The target is a class II aldolase/adducin N-terminal domain-containing protein from unclassified Chloroflexota.

Target sequence: MAICHCHPRTAIALSLSREEIVPIDNEGSYLLKKVPIIWEEFASGTPEMANKLANALQNYKIVMLRGHGSFATGQTLDEAFFWSSTLEEGCQIILAAKAINEPFLEYRKMSDSYTKW

Starting minibinder: SSYGMDEAEINRAVRIAASRLSGEDRENFLRMIRMVMRALENDEKASAEEERIYERAQSALGILSEASENDPELKKSLYAIVSLVLLFLIRQ

All structures here are computed, and every statement about binding is a prediction drawn from a modeled interface rather than a measurement.

The first variant is V82Y+L89E, both in the binder's fourth helix. V82 only grazes target M1, I3 and A54, while L89 packs against I3. Predicted binding is greatly reduced relative to the starting design. Y82 rests on M1, E89 shifts to target H5 and F71, and binder Y79 loses its hydrogen bond to the backbone of target N51. Burying a carboxylate beside hydrophobic side chains is a plausible cost, though the bulky tyrosine may share the blame.

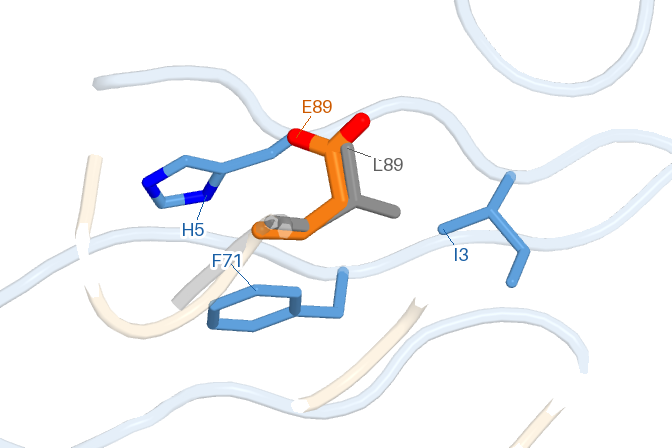
L89E near target I3, H5 and F71, with the old side chain in gray, the new one in orange and target residues in blue. In every panel, a dashed line is a polar contact in that particular model; the text follows the consensus of the predictions, so the two can differ.

V82A+L89T puts smaller side chains at the same two positions, on either side of target I3. This variant is expected to be a weaker binder than the start. A82 contacts target M1, and T89 lies against H5 and F71. Binder V85 takes up contact with I3 and L61 gains a backbone hydrogen bond with M1, but these gains may not repay the hydrophobic surface removed.

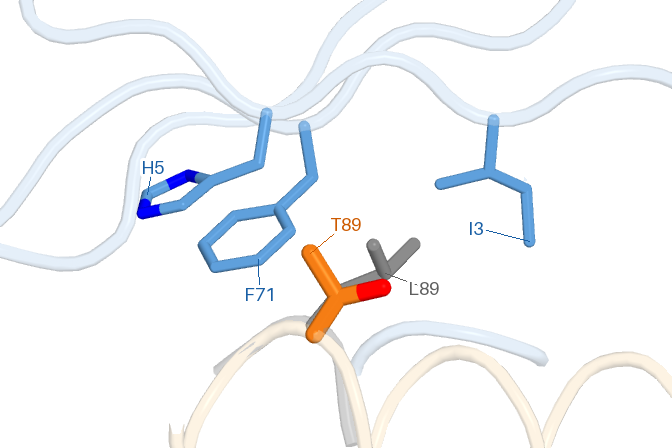
L89T with target I3, H5 and F71.

Y79L+I90M changes two well-separated sites on helix 4. Y79 packs on target A54 and N55 and hydrogen bonds to N55 and the N51 backbone, while I90 sits among target M49, A50, L53, L65 and F71. Predicted binding is improved, and this variant becomes the current lead. L79 keeps the A54 contact without any hydrogen bonds, and M90 gives up L53 but reaches G45. Binder V82, S83 and L86 gain packing on target A54, N51 and F71, respectively. The helix may be seating more snugly, although neither mutation can be credited alone.

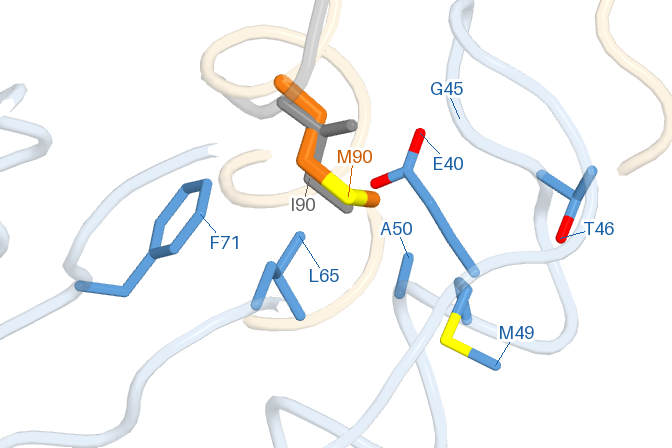
I90M among target G45, M49, A50, L65 and F71.

Next comes L86Y+R91E. Binder L86 fills a hydrophobic patch formed by target I3, L53, A54, L57 and F71, and R91 hydrogen bonds to the backbone of target G45. The pair is predicted to impair binding severely. The model cannot place this binder with confidence, so there are no new contacts to interpret. A tyrosine could be too large and polar for the patch, and glutamate cannot donate the arginine's hydrogen bond.

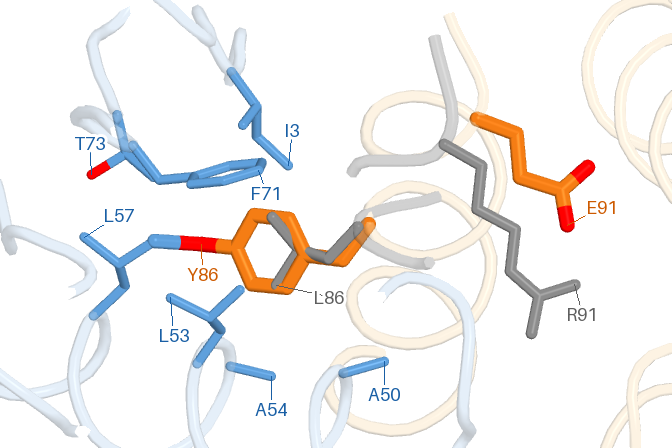
L86Y+R91E, with target I3, A50, L53, A54, L57 and F71 drawn.

In Y3M+L79T, binder Y3 is a loop residue that just brushes target P47, and L79 packs on target A54. The result is expected to be a much weaker binder than the current lead. M3 is as marginal as the tyrosine was, but T79 has no consistent contact. The binder also loses V82 and S83 packing and the R91 hydrogen bond. Threonine, short and polar, is the likelier cause, perhaps because it leaves this end of the interface unsupported.

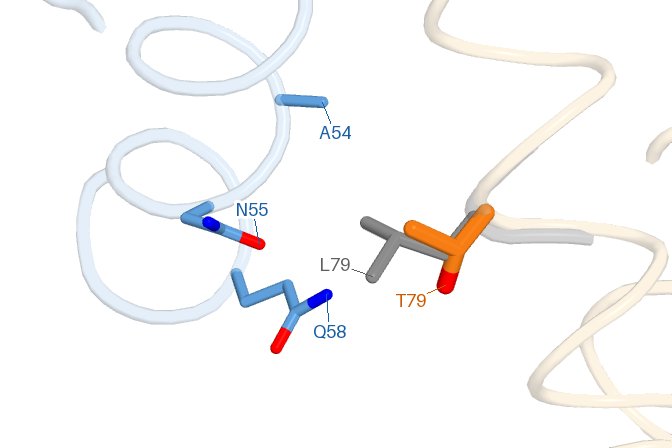
L79T beside target A54, N55 and Q58.

L87W is a single mutation at a binder leucine lying against target G45, T46, P47 and A50. Predicted binding is reduced. The tryptophan keeps all those partners and even adds a hydrogen bond to the G45 backbone, so the contacts do not explain the loss. This surface may simply accommodate a leucine better than a broad, rigid ring.

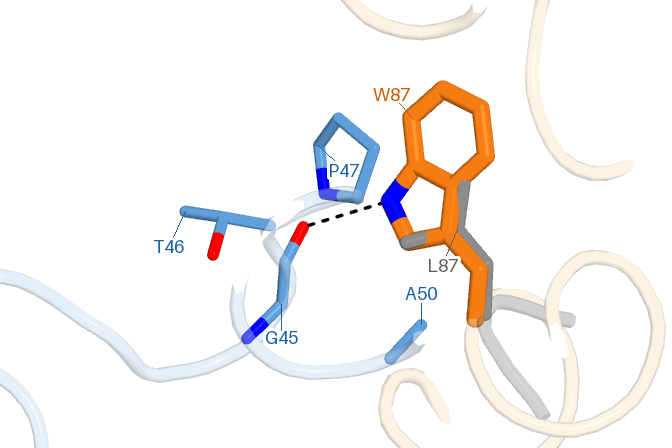
L87W against target G45, T46, P47 and A50.

S65K+S83A alters both helix 3 and helix 4. Binder S65 scarcely reaches target M1, while S83 packs on target N51 and hydrogen bonds to it. The combination is predicted to improve binding and becomes the current lead. K65 now packs on M1, and A83 stays against N51 without the hydrogen bond. Binder Q58 gains hydrogen bonds to the backbones of target M1 and L77, and L79 picks up target N55. Lysine's long aliphatic stem and alanine's preference for helices could both help, but their effects are not separated.

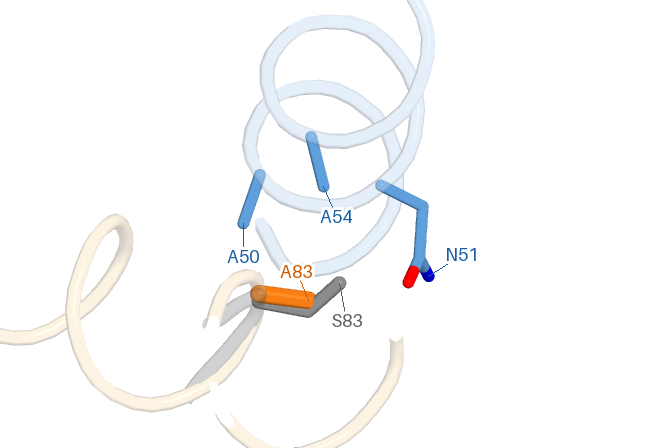
S83A near target A50, N51 and A54.

Q58M+A83L substitutes hydrophobic side chains at two binder positions. Q58 makes the hydrogen bonds just described and packs on target A2, T76 and L77, while A83 faces N51. Predicted binding is sharply reduced, and no reliable bound arrangement emerges. Methionine lacks the amide that can bond to the L77 backbone, and a branched leucine may fit poorly against N51. Either could be responsible.

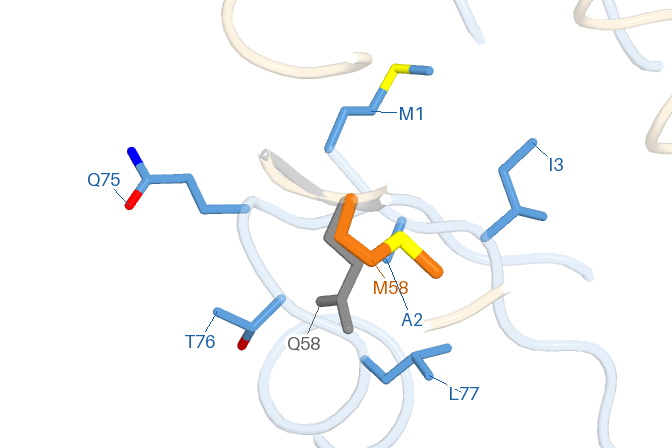
Q58M, with the variant laid onto the earlier design's pose, near target M1, A2, T76 and L77.

M5Q+L89F replaces the binder loop methionine that rests on target P47 and the leucine that packs on target I3. This variant is expected to bind far more weakly than the current lead. The binder adopts a different pose, in which neither new residue holds a steady contact. Loss of the nonpolar contact on proline, or crowding by phenylalanine near I3, might disfavor the original arrangement.

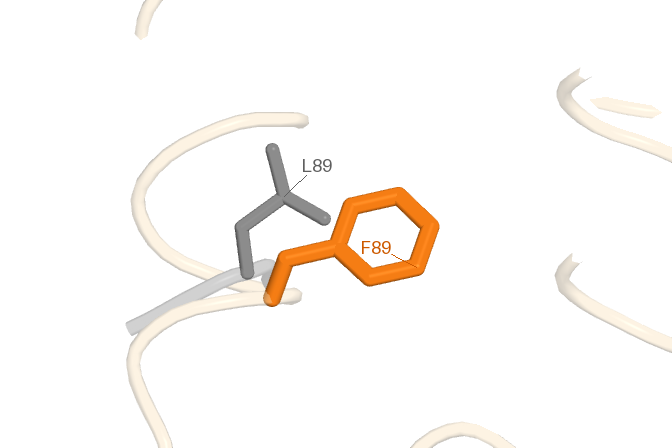
L89F, with the old binder laid onto the new pose and no target residue close enough to draw.

L86I changes only the branching of the binder side chain surrounded by target I3, A50, L53, A54, L57 and F71. It is expected to give a stronger binder, and it is carried forward as the current lead. I86 retains these neighbors except L57, and binder V82 now packs on I3. Isoleucine branches closer to the backbone, which may match the patch better and let the helix settle. With size and hydrophobicity essentially constant, shape is the likely explanation.

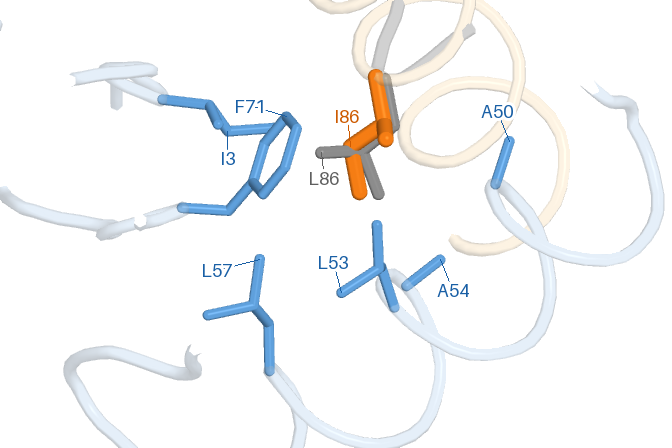
L86I among target I3, A50, L53, A54, L57 and F71.

A83Q lengthens the small binder residue that touches target N51. Predicted binding is essentially unchanged, so the current lead keeps its alanine. Q83 packs on target A50 and N51 and hydrogen bonds to the P47 backbone, while binder L79 loses a contact with target Q58. The gains and losses may cancel. There appears to be room here for a flexible polar side chain, so size alone is unlikely to explain the result of Q58M+A83L.

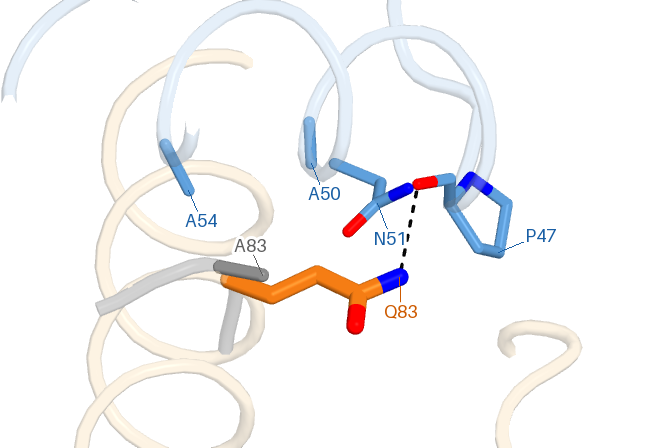
A83Q with target P47, A50, N51 and A54.

M5S+R91Y changes the binder residues that contact target P47 and the nearby G45 backbone, respectively. It is predicted to impair binding heavily. The binder docks differently, and neither S5 nor Y91 keeps a stable contact. Both variants that make position 5 polar have now changed the pose, which suggests a role for methionine on P47, although each carries a second mutation.

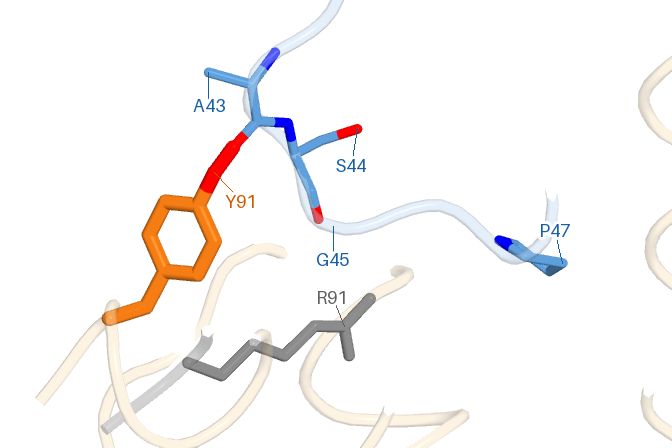
R91Y near target A43, S44, G45 and P47.

In V82L+M90I, binder V82 starts against target I3 and A54, and M90 against G45, M49, A50 and F71. Predicted binding falls steeply, and the model finds no pose it can trust. Isoleucine at 90 was compatible with the starting interface, so suspicion falls on the larger leucine at 82. However, undoing I90M may also contribute, particularly now that an isoleucine sits one turn away at 86.

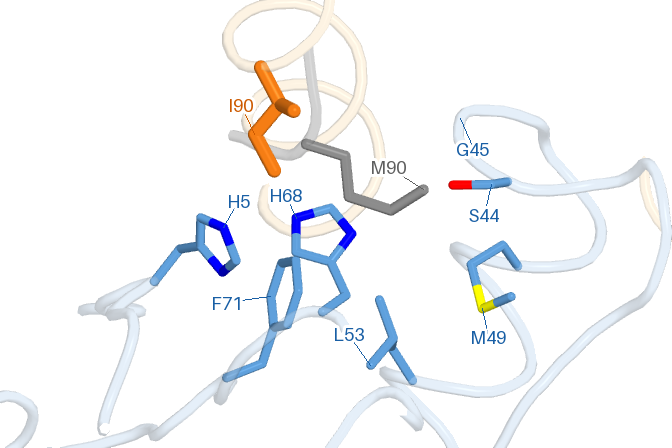
M90I with target G45, M49, L53 and F71.

L61I+M90Y combines a change of branching at binder L61, which packs on target M1, with an aromatic replacement for M90 beside target M49 and A50. The variant is expected to be a weaker binder. I61 still contacts M1. Y90 keeps G45 and F71 but leaves M49 and A50 for target S44, L65 and H68, while binder V82 and I86 both lose target I3. The ring may be displacing helix 4, though an effect of L61I cannot be excluded.

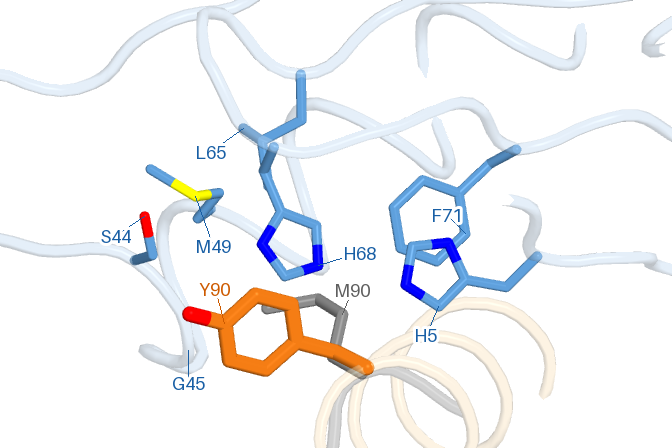
M90Y among target S44, G45, M49, L65, H68 and F71.

K65A+I86L shortens the binder lysine on target M1 and restores leucine in the hydrophobic patch around L53 and F71. Predicted binding is reduced. A65 hardly touches M1, and L86 regains L57 but loses A50. Binder V82 also parts from target I3, and binder Q58 from T76. This agrees with the preference for isoleucine seen with L86I alone, so it says little about the value of the lysine.

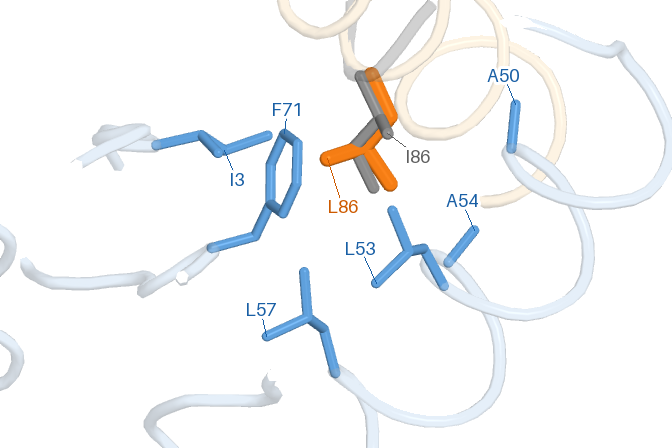
I86L among target I3, A50, L53, A54, L57 and F71.

R91E, this time by itself, reverses the charge of the binder residue that hydrogen bonds to the target G45 backbone. Predicted binding is about the same, and the current lead retains arginine. E91 only skims G45, while binder A83 gains contact with target A50. The hydrogen bond seems dispensable, perhaps because water competes well for it at the end of the helix. This points to L86Y as the main problem in L86Y+R91E, although the background has since changed.

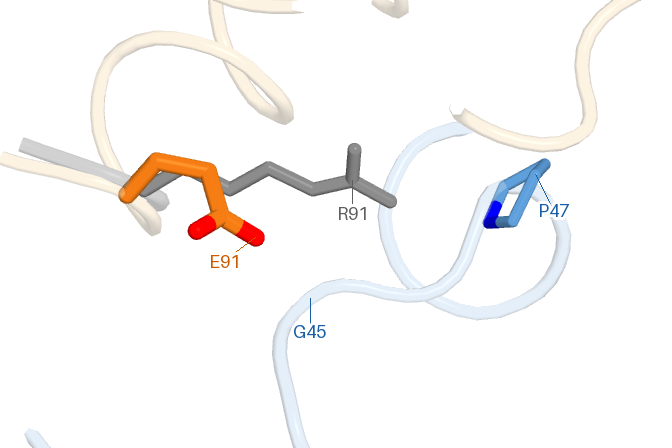
R91E beside target G45 and P47.

V82A+L87F shrinks the binder valine on target I3 and A54 and enlarges the leucine on T46, P47 and A50. The pair is predicted to impair binding greatly. F87 keeps the leucine's partners, but A82 is left with only glancing contacts. Binder Q58 loses target T76 and its hydrogen bonds to M1 and L77, with binder L61 taking over the bond to M1. A gap at 82 and a ring at 87 may together tilt the binder, in keeping with the earlier V82A+L89T and L87W results.

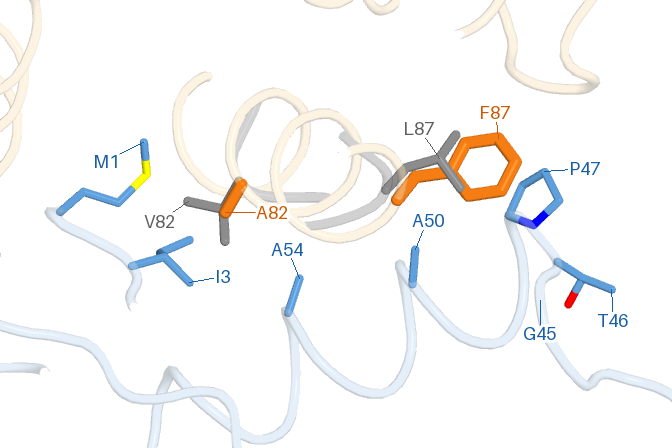
L87F+V82A with target M1, I3, T46, P47, A50 and A54.

E55L replaces a helix 3 glutamate that packs on target L77. Predicted binding is effectively unchanged, and the mutation is not kept. L55 touches the same leucine and gains no other partner. The aliphatic part of glutamate probably already supplies what this contact needs.

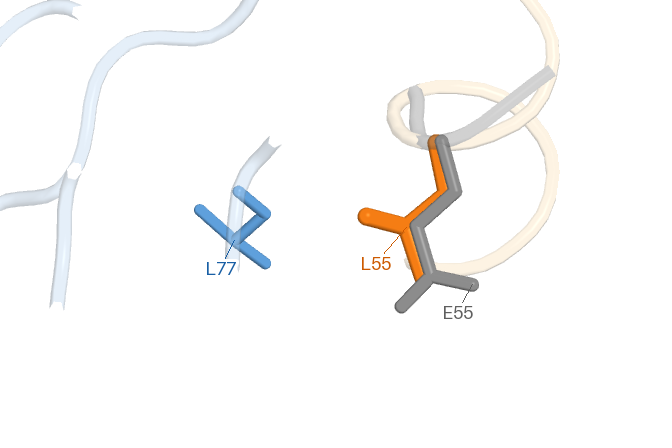
E55L next to target L77.

The best design overall carries S65K+Y79L+S83A+L86I+I90M. It has a confidently modeled interface and is expected to be a much stronger binder than the start.

Final sequence: SSYGMDEAEINRAVRIAASRLSGEDRENFLRMIRMVMRALENDEKASAEEERIYERAQSALGILKEASENDPELKKSLLAIVALVILFLMRQ

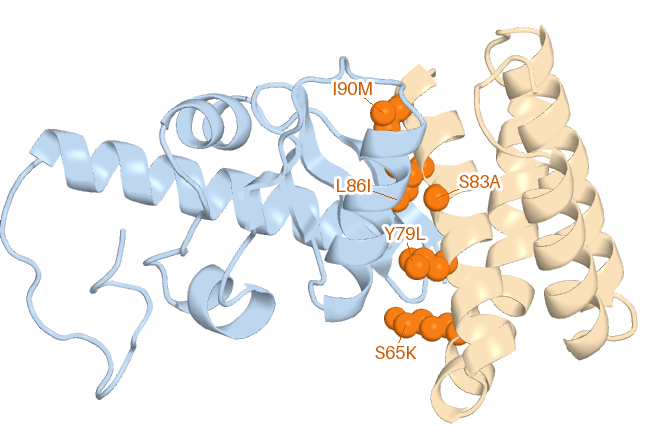
The whole final complex, with the target in pale blue, the binder in pale orange and side chains that differ from the start as orange spheres.

For this target, the predictions favor a closely fitted aliphatic face on binder helix 4. At its center is isoleucine at 86, against target I3, A50, L53, A54 and F71, with leucine at 87 on T46 and P47. Paired mutations give less certain support for leucine at 79 on target A54, valine at 82 and leucine at 89 around I3, and flexible methionine at 90 against M49 and F71.

Around this core, the favored design keeps binder Q58 hydrogen bonded to the target backbone, L61 and K65 on target M1, and M5 on target P47. Other binder positions are more permissive: 83 accepts alanine or glutamine, 91 arginine or glutamate, and 55 glutamate or leucine.

The predictions argue against aromatic rings at binder positions 82, 86, 87, 89 and 90, and against polar replacements at 5, 79 and 89, although only L87W among these is tested alone. They also give little reason to add hydrogen bonds at the expense of fit, since the modeled gains come with better-matched packing even where a hydrogen bond is given up.